Interface variants of a minibinder against a bS18 alanine N-acetyltransferase

The target was the [ribosomal protein bS18]-alanine N-acetyltransferase from Alteromonadaceae, modelled with this sequence: MATVAAAPLIFSPINADNYDAVFRLQCACHSHPWSRGTFASCLTPPYFAWQLKGDEQLLGFYVGLQVLKEATLMDIGLAPSARGQGLSYLLLEHFFAQCRAKAMEEIWLEVRVSNQGAIHLYQKTGFELIETRKNYYPCAEGREDALIMRRLLAD

The binding site spanned loops, strands and part of a helix on the target. The starting design was an 80-residue helical minibinder: LNLDVAAFKRFVRDIASRFDLSNPDRLFWKNWRDTLWEEGREVFGLSEEDEWEFVHMAVGVMSRHYGLKVDNMASGVLWR

This is the structural model for those sequences.
């Protein structure tokens, strides 16, 4: 019977030796991406950053920030070819596991109110709305509110 | 870098209270970082190699508590 090419999904840290492909993915995920220097600065404490690969192909990444016992999900992204397959949930669960391993007690994030898909995903994974910041995303002609959401990690 | 949570948050809020937070620009972030580090290193007994982590932890507090959007390129505070 022919083997289906179902390569294992592998998480690994992003570091100075391997970050270029992830940086390019971050750039492709945003209309206003971080500079290379900014991205590279998020690879060491108090930041933590992980990538997800399948069959040697970069599928996604996240960047977190640890402030004492609080985490912030700074960025999370998927390659276009990896979207629509539940991999954002896998990225989030890995992020949660890292936060627990670091003894963090809560996770925070900001999300545009228009990003209903992301909001739904965050609610399903334990985030709750804490605050709405009006016109948080500045633009002279297109200001948009942000939802500030939090998940507690106490089991 | 392990700090007392309440003391650290109080310190960052104290430093923030000395600044106009309504329109943070590159100069704001630079002056905030200079003040934060110069006083924080004494208060918490830190050495020069702790600066990067300390400043970035405080940026997290600024973002979370005051809703200040920290653009690393525009602020200059997150670059070595």
């Amino acid at each position: 019977m022919a083997t289906v090419a179902a390569a294992p999904l592998i998480f690994s840290p992003i570091n100075a030796d391997n970050y270029d492909a992830v940086f390019r993915l971050q750039c492709a995920c945003h209309s206003h991406p971080w500079s290379r220097g900014t991205f590279a600065s998020c690879l060491t404490p108090p930041y933590f950053a992980w990538q997800l690969k399948g069959d040697e192909q970069l599928l996604g990444f996240y960047v977190g920030l640890q402030v004492l016992k609080e985490a912030t999900l700074m960025d999370i992204g998927l390659a276009p070819s990896a979207r629509g397959q539940g991999l954002s949930y896998l990225l989030l669960e890995h992020f949660f596991a890292q936060c627990r391993a670091k003894a963090m007690e809560e996770i925070w994030l900001e999300v545009r109110v228009s990003n209903q898909g992301a909001i739904h995903l965050y609610q399903k994974t334990g985030f709750e709305l804490i605050e709405t910041r009006k016109n948080y995303y500045p633009c002279a002609e297109g200001r948009e509110d942000a939802l500030i959401m939090r998940r507690l990690l106490a089991d | 870098l392990n700090l007392d949570v309440a003391a650290f948050k109080r310190f960052v809020r104290d430093i923030a209270s000395r600044f106009d937070l309504s329109n943070p620009d590159r100069l704001f972030w630079k002056n905030w970082r200079d003040t934060l580090w110069e006083e924080g290193r004494e208060v918490f007994g830190l050495s020069e190699e702790d600066e990067w982590e300390f400043v970035h932890m405080a940026v997290g507090v600024m973002s979370r508590h005051y809703g200040l959007k920290v653009d690393n390129m525009a602020s200059g505070v997150l670059w070595r």

The site included target loop residues Pro45, Pro46 and Leu68, strand residues Tyr47, Glu70, Trp108 and Arg133, and helix residues Gly37, Thr38 and Ser41. At the outset, binder helix 1 met target Leu68 and Glu70, while helix 3 ran from target Ser41 and the prolines to Trp108 and Arg133. All structures and outcomes were computed, not measured. Each step was made on, and compared with, the best design so far, called the template.

Step 1, V5E+E53D, greatly lowered predicted affinity. Binder Val5 had rested on target Leu68, and binder Glu53 on target Pro45 and Pro46, but the variant could not be placed reliably. A charge beside the leucine or a shorter reach toward the prolines might have been responsible.

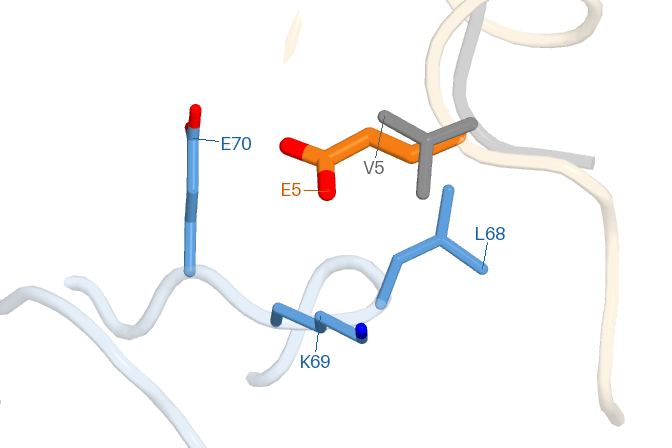
V5E beside target Leu68, Lys69 and Glu70, with the old side chain in gray, the new one in orange and target residues in blue. The close-ups each come from a single predicted structure, whose polar contacts are dashed; the text counts only contacts that most of the models share.

For the W52F variant in step 2, predicted binding improved. In binder helix 3, Trp52 had packed against target Ser41; with a shift in pose, Phe52 also reached Pro46 and Tyr47. The smaller ring apparently fitted better against the proline and tyrosine rings. This variant became the template.

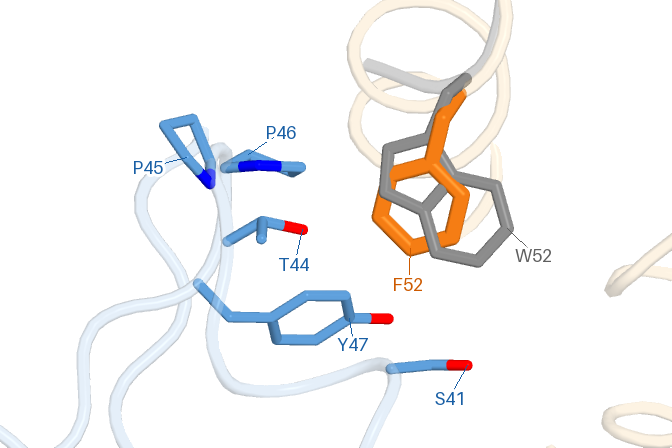
W52F beside target Ser41, Pro46 and Tyr47.

In step 3, with T35S+G60F+W79R, the modelled interaction was weakened. Binder position 35 had no persistent contact either way. Phe60 packed against target Leu65, Val67 and Glu70, where glycine had only grazed the first two. Arg79 exchanged the tryptophan's hydrogen bond to target Ser41 for one to the Gly37 backbone. The binder also moved, perhaps to accommodate the bulk at position 60, although no change was isolated.

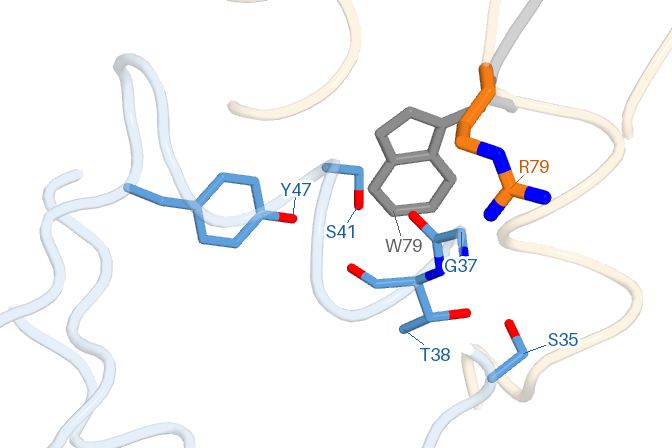
W79R beside target Gly37, Thr38 and Ser41.

The computed verdict on M57Y+N72D, step 4, was much worse binding. Binder Met57 had contributed nonpolar packing from helix 3, and binder Asn72 had hydrogen-bonded to the backbone of target Pro33. No dependable complex emerged. Tyrosine is less adaptable than methionine, and aspartate cannot donate a hydrogen bond as asparagine can, so either change could have mattered.

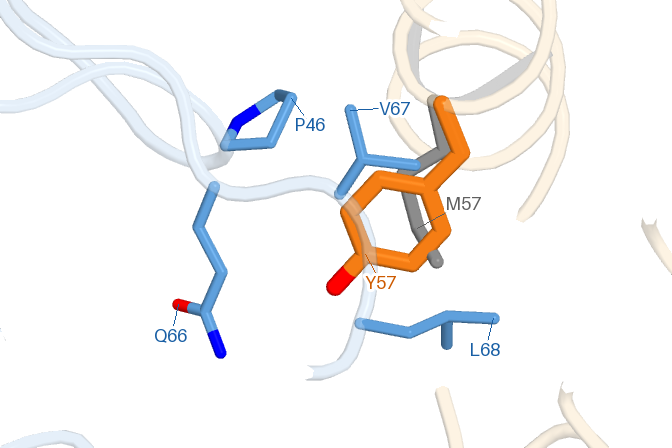
M57Y beside target Pro46, Val67 and Leu68.

Step 5, L3K+F8V, was predicted to destabilize the complex severely. Binder Phe8 had lain against target Leu68, which binder Leu3 only brushed, and the variant had no well-defined binding position. Valine was plausibly too short to replace the ring, though the added lysine may have contributed.

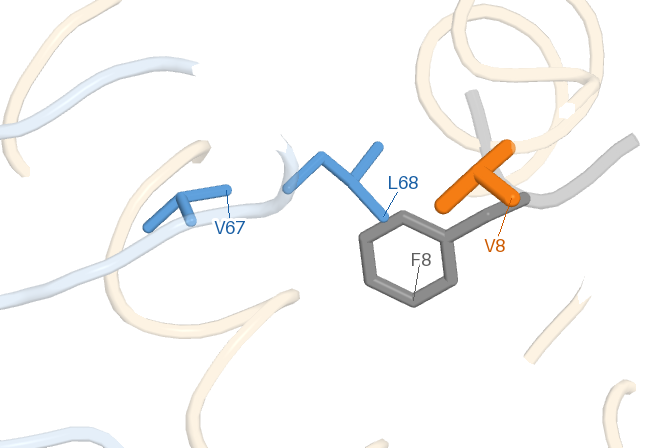
F8V beside target Val67 and Leu68.

Relative to the template, the predicted outcome of V5F+S63Y+R64W in step 6 was a large loss. Binder Phe5 kept the contact with target Leu68 and added Glu70. Tyr63 hydrogen-bonded to target Glu110 and Tyr136, where serine had made only marginal contact, and Trp64 extended the arginine's packing from target Trp108 to Thr72, Leu109 and Ile148. However, the pose moved and binder Lys9 lost its salt bridge to target Glu70. The large rings may have gained local contacts at the expense of the overall fit.

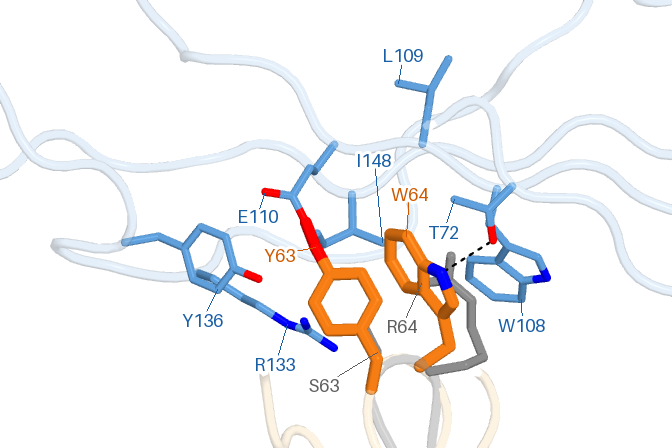
R64W and S63Y beside target Thr72, Trp108, Glu110 and Tyr136.

In step 7, K69D lowered predicted affinity. Binder Lys69, in a loop, had leaned on target Tyr136, whereas aspartate made no lasting contact. The binder shifted, bringing its Arg64 against target Glu70 and its Val70 against target Met74. These contacts apparently did not make up for losing a long, positive side chain well suited to an aromatic ring.

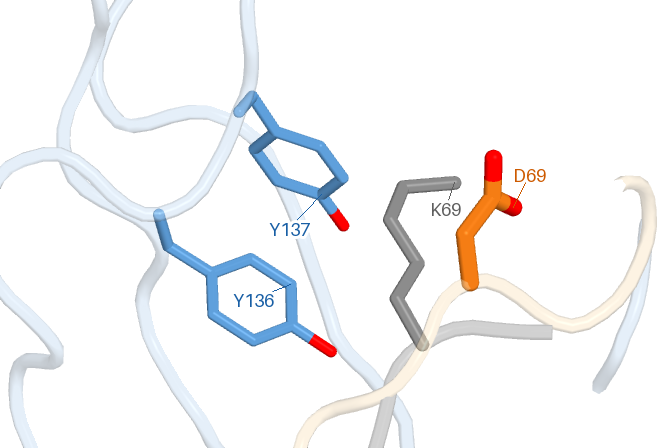
K69D beside target Tyr136 and Tyr137.

For E53K in step 8, expected binding deteriorated sharply. Binder Glu53 had packed against target Pro45 and Pro46, and with lysine no credible pose was obtained. Both side chains offer methylene groups for packing, so the charge reversal was a likely cause, although the contacts showed no charged partner to explain it.

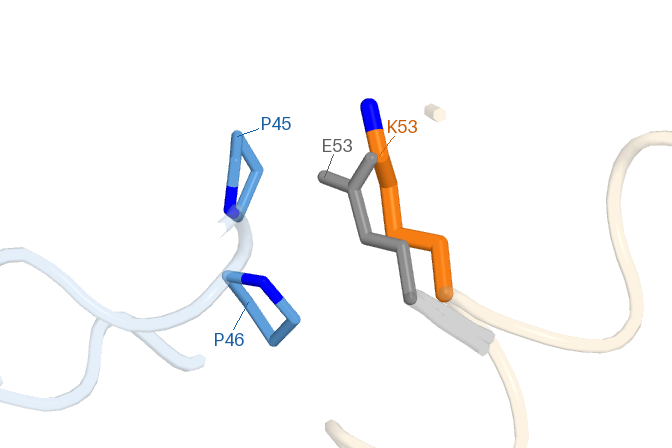
E53K beside target Pro45 and Pro46.

In the F8W+H56L+S63H variant of step 9, the modelled interaction was greatly weakened, and the binder's placement became uncertain. Binder His56 had packed against target Pro46 and Tyr47 and hydrogen-bonded to the latter, which a leucine side chain cannot do. A larger ring at binder position 8, against target Leu68, or at position 63, near target Glu110 and Arg133, could also have interfered.

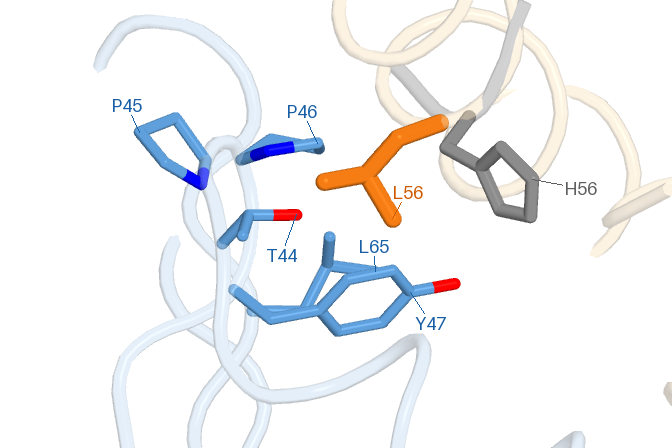
H56L, laid onto the earlier design's pose, beside target Pro46 and Tyr47.

The computed verdict on V5E+G76E, step 10, was improved binding. Binder Glu5 still packed against target Leu68, despite lying near the like charge of Glu70, and position 76 in helix 4 had no persistent contact before or after. The pose shifted, placing binder Arg64 near target Arg133, another like-charge pairing. These contacts did not explain the gain. Both changes were carried forward, and the tolerance of V5E here pointed to E53D as the likelier problem in step 1, albeit on a different template.

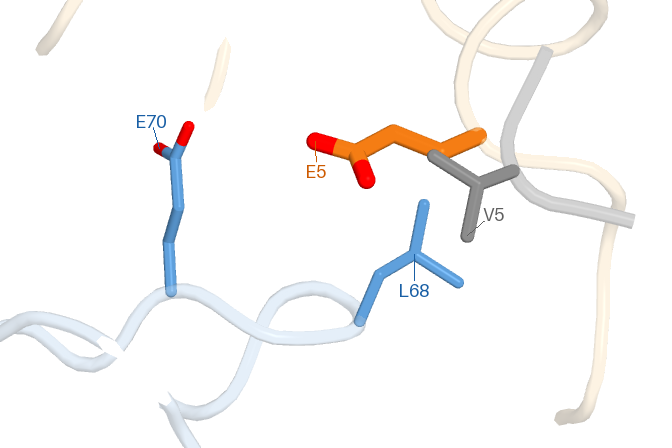
V5E beside target Leu68 and Glu70.

Step 11, F52D+N72Y+S75Q, destabilized the predicted complex. Binder Phe52 had covered target Ser41, Pro45, Pro46 and Tyr47, while Asn72 had touched target Trp34 and hydrogen-bonded to the Pro33 and Ser35 backbones. Neither replacement held a contact. Gln75 only skimmed target Trp34 and Thr38, where serine had packed against Thr38. Binder Arg64 traded its proximity to target Arg133 for a salt bridge with Glu70, but the losses seemingly outweighed this.

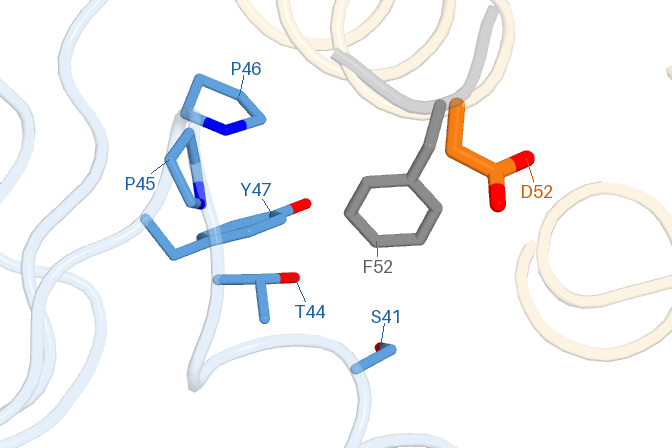
F52D beside target Ser41, Pro45, Pro46 and Tyr47.

Against the template, the predicted outcome of E53K+R64K in step 12 was a large loss. Binder Lys53 retained the packing against the target prolines, and Lys64 kept contacts with target Trp108 and Arg133 while adding a salt bridge to Glu70. The contacts gave no clear reason for the decline, but step 8 suggested that E53K could account for it.

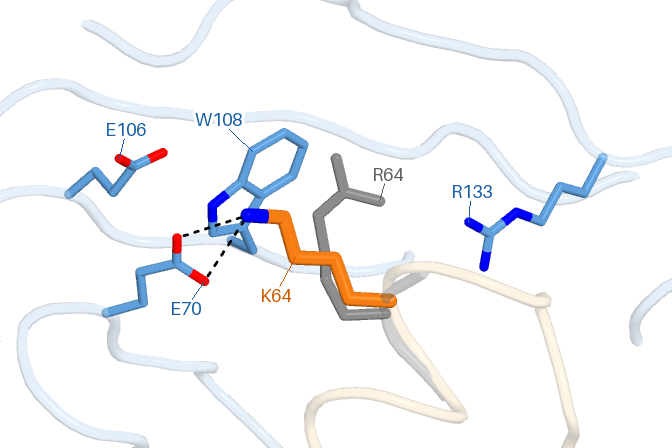
R64K beside target Glu70, Trp108 and Arg133.

In step 13, L3I+F8D lowered predicted affinity steeply and left no reliable pose. The change at binder position 3, on the fringe of target Leu68, was conservative. Replacing binder Phe8 with a short, charged side chain against that leucine was the more probable cause.

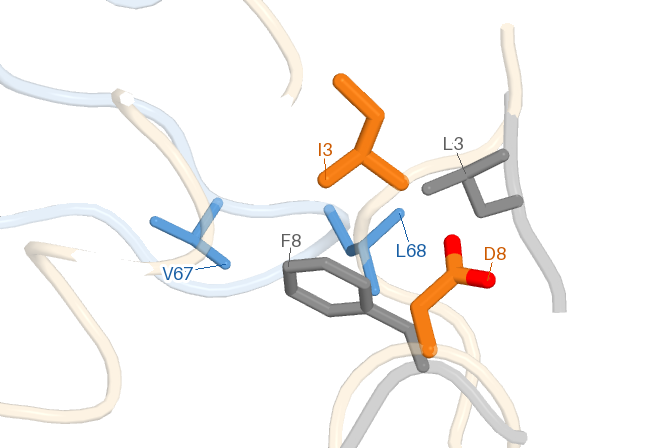
F8D and L3I, laid onto the earlier design's pose, beside target Val67 and Leu68.

For F52L+E53W in step 14, expected binding deteriorated greatly. Binder Leu52 lost the phenylalanine's hold on target Ser41, Pro45, Pro46 and Tyr47, while Trp53 stayed against the prolines. New bonds from binder Arg64 to target Glu70 and from binder Asn72 to target Thr38 did not compensate. Hydrophobicity alone seemed insufficient at position 52, although removal of Glu53 confounded the comparison.

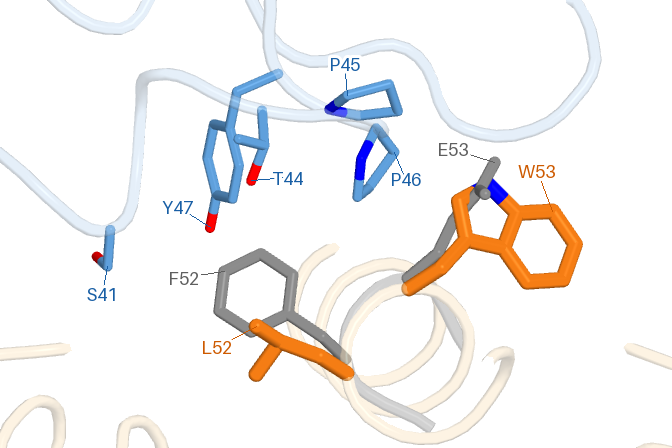
F52L and E53W beside target Ser41, Pro45, Pro46 and Tyr47.

In the F8R variant of step 15, the modelled interaction was severely weakened. Without the ring of binder Phe8 against target Leu68, the complex could not be modelled with confidence. This change isolated position 8 and supported the inference that the leucine needed a well-fitting nonpolar partner there.

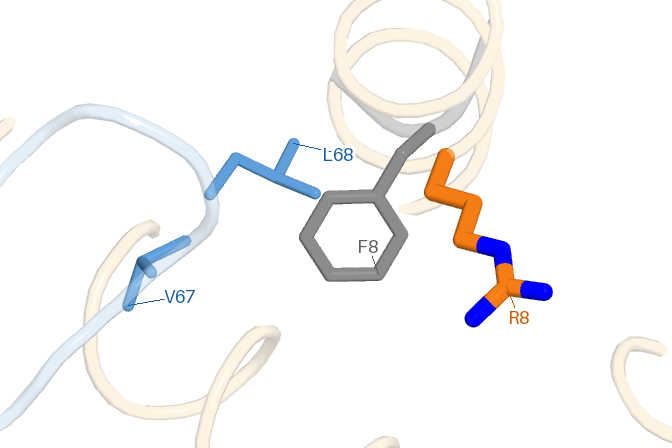
F8R, laid onto the earlier design's pose, beside target Val67 and Leu68.

The computed verdict on W79R, step 16, was improved binding. In the binder's terminal loop, Arg79 kept the tryptophan's packing against target Gly37 and Ser41 and added a hydrogen bond to the Gly37 backbone. Binder Asn72 also gained one to target Thr38. A flexible donor plausibly suited this helix of small and polar residues. The change joined the template, and suggested that the loss in step 3 arose from the accompanying changes or the earlier background.

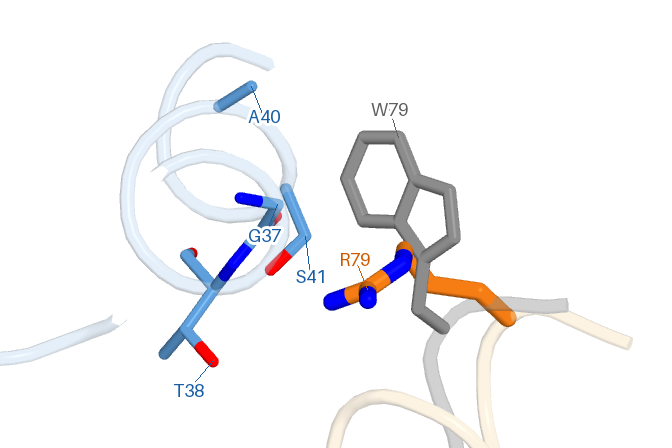
W79R beside target Gly37, Thr38, Ala40 and Ser41.

Step 17, W32L+V61Q+S75L, stabilized the predicted complex. Binder Leu75 kept the serine's contact with target Thr38 and also reached Trp34, a natural partner for a nonpolar side chain. Position 32 remained without a steady contact, and position 61 remained marginal, near target Val67. Elsewhere, binder His65 hydrogen-bonded to target Glu70 and binder Lys69 to the target Tyr136 backbone. Binder Glu5 no longer lay near Glu70, Lys9 exchanged its Glu70 salt bridge for packing against Leu68, and Met57 lost contact with target Val67. Leu75 offered the most direct explanation, but the changes were not separated, and all three were kept.

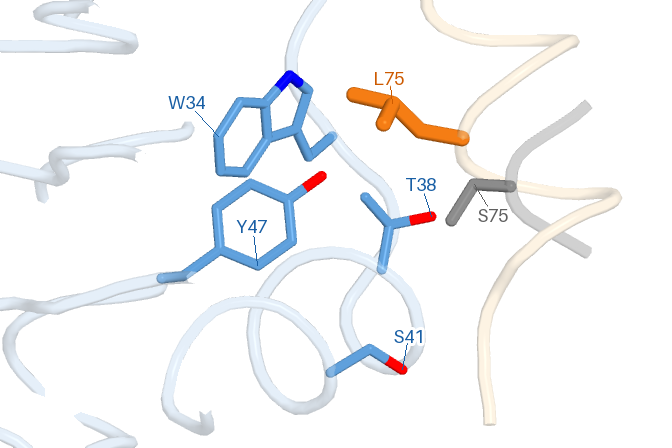
S75L beside target Trp34 and Thr38.

Compared with that template, the predicted outcome of F8D+S63E in step 18 was a large loss, with no trustworthy pose. Binder Ser63 had only lightly touched target Arg133. Any attraction between Glu63 and that arginine was presumably outweighed by the removal of binder Phe8 from target Leu68.

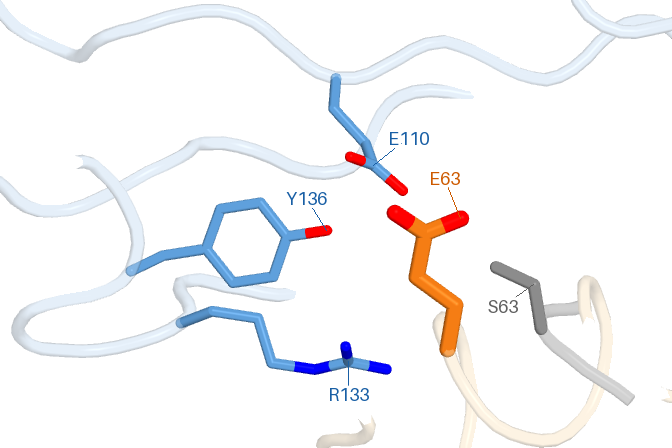
S63E beside target Glu110, Arg133 and Tyr136.

The best design was that of step 17, carrying V5E+W32L+W52F+V61Q+S75L+G76E+W79R. It ranked far above the start in predicted binding, and its interface was modelled with confidence. Its sequence was: LNLDEAAFKRFVRDIASRFDLSNPDRLFWKNLRDTLWEEGREVFGLSEEDEFEFVHMAVGQMSRHYGLKVDNMALEVLRR

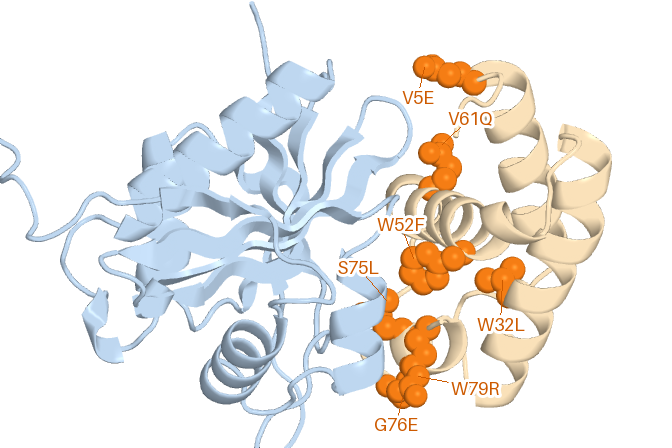
The final complex, with the target in pale blue, the binder in pale orange and side chains differing from the start as orange spheres.

Overall, the predictions favored a binder anchored on two largely nonpolar target patches. Target Leu68 was best served by phenylalanine at binder position 8, flanked by the aliphatic portions of Glu5 and Lys9. Target Pro45, Pro46 and Tyr47 were best served by phenylalanine at 52 and glutamate at 53, together with the hydrogen-bonding His56 and flexible Met57, though these last two were changed only in combinations.

Around those anchors, the predictions favored long, positive side chains at binder position 69, against target Tyr136, and at 79, against target Gly37. With less direct support, they favored binder Arg64 against target Trp108, Leu75 against target Trp34, and hydrogen bonds from Asn72 to the target His32 and Pro33 backbones and from Glu76 to target Ser35 and Thr38. They argued against replacing Phe8 or Glu53, removing the ring at 52, placing aspartate at 69, or crowding helix 3 with further aromatic groups. Extra contacts, including a salt bridge from position 64 to target Glu70, did not rescue variants in which an anchor had been disturbed.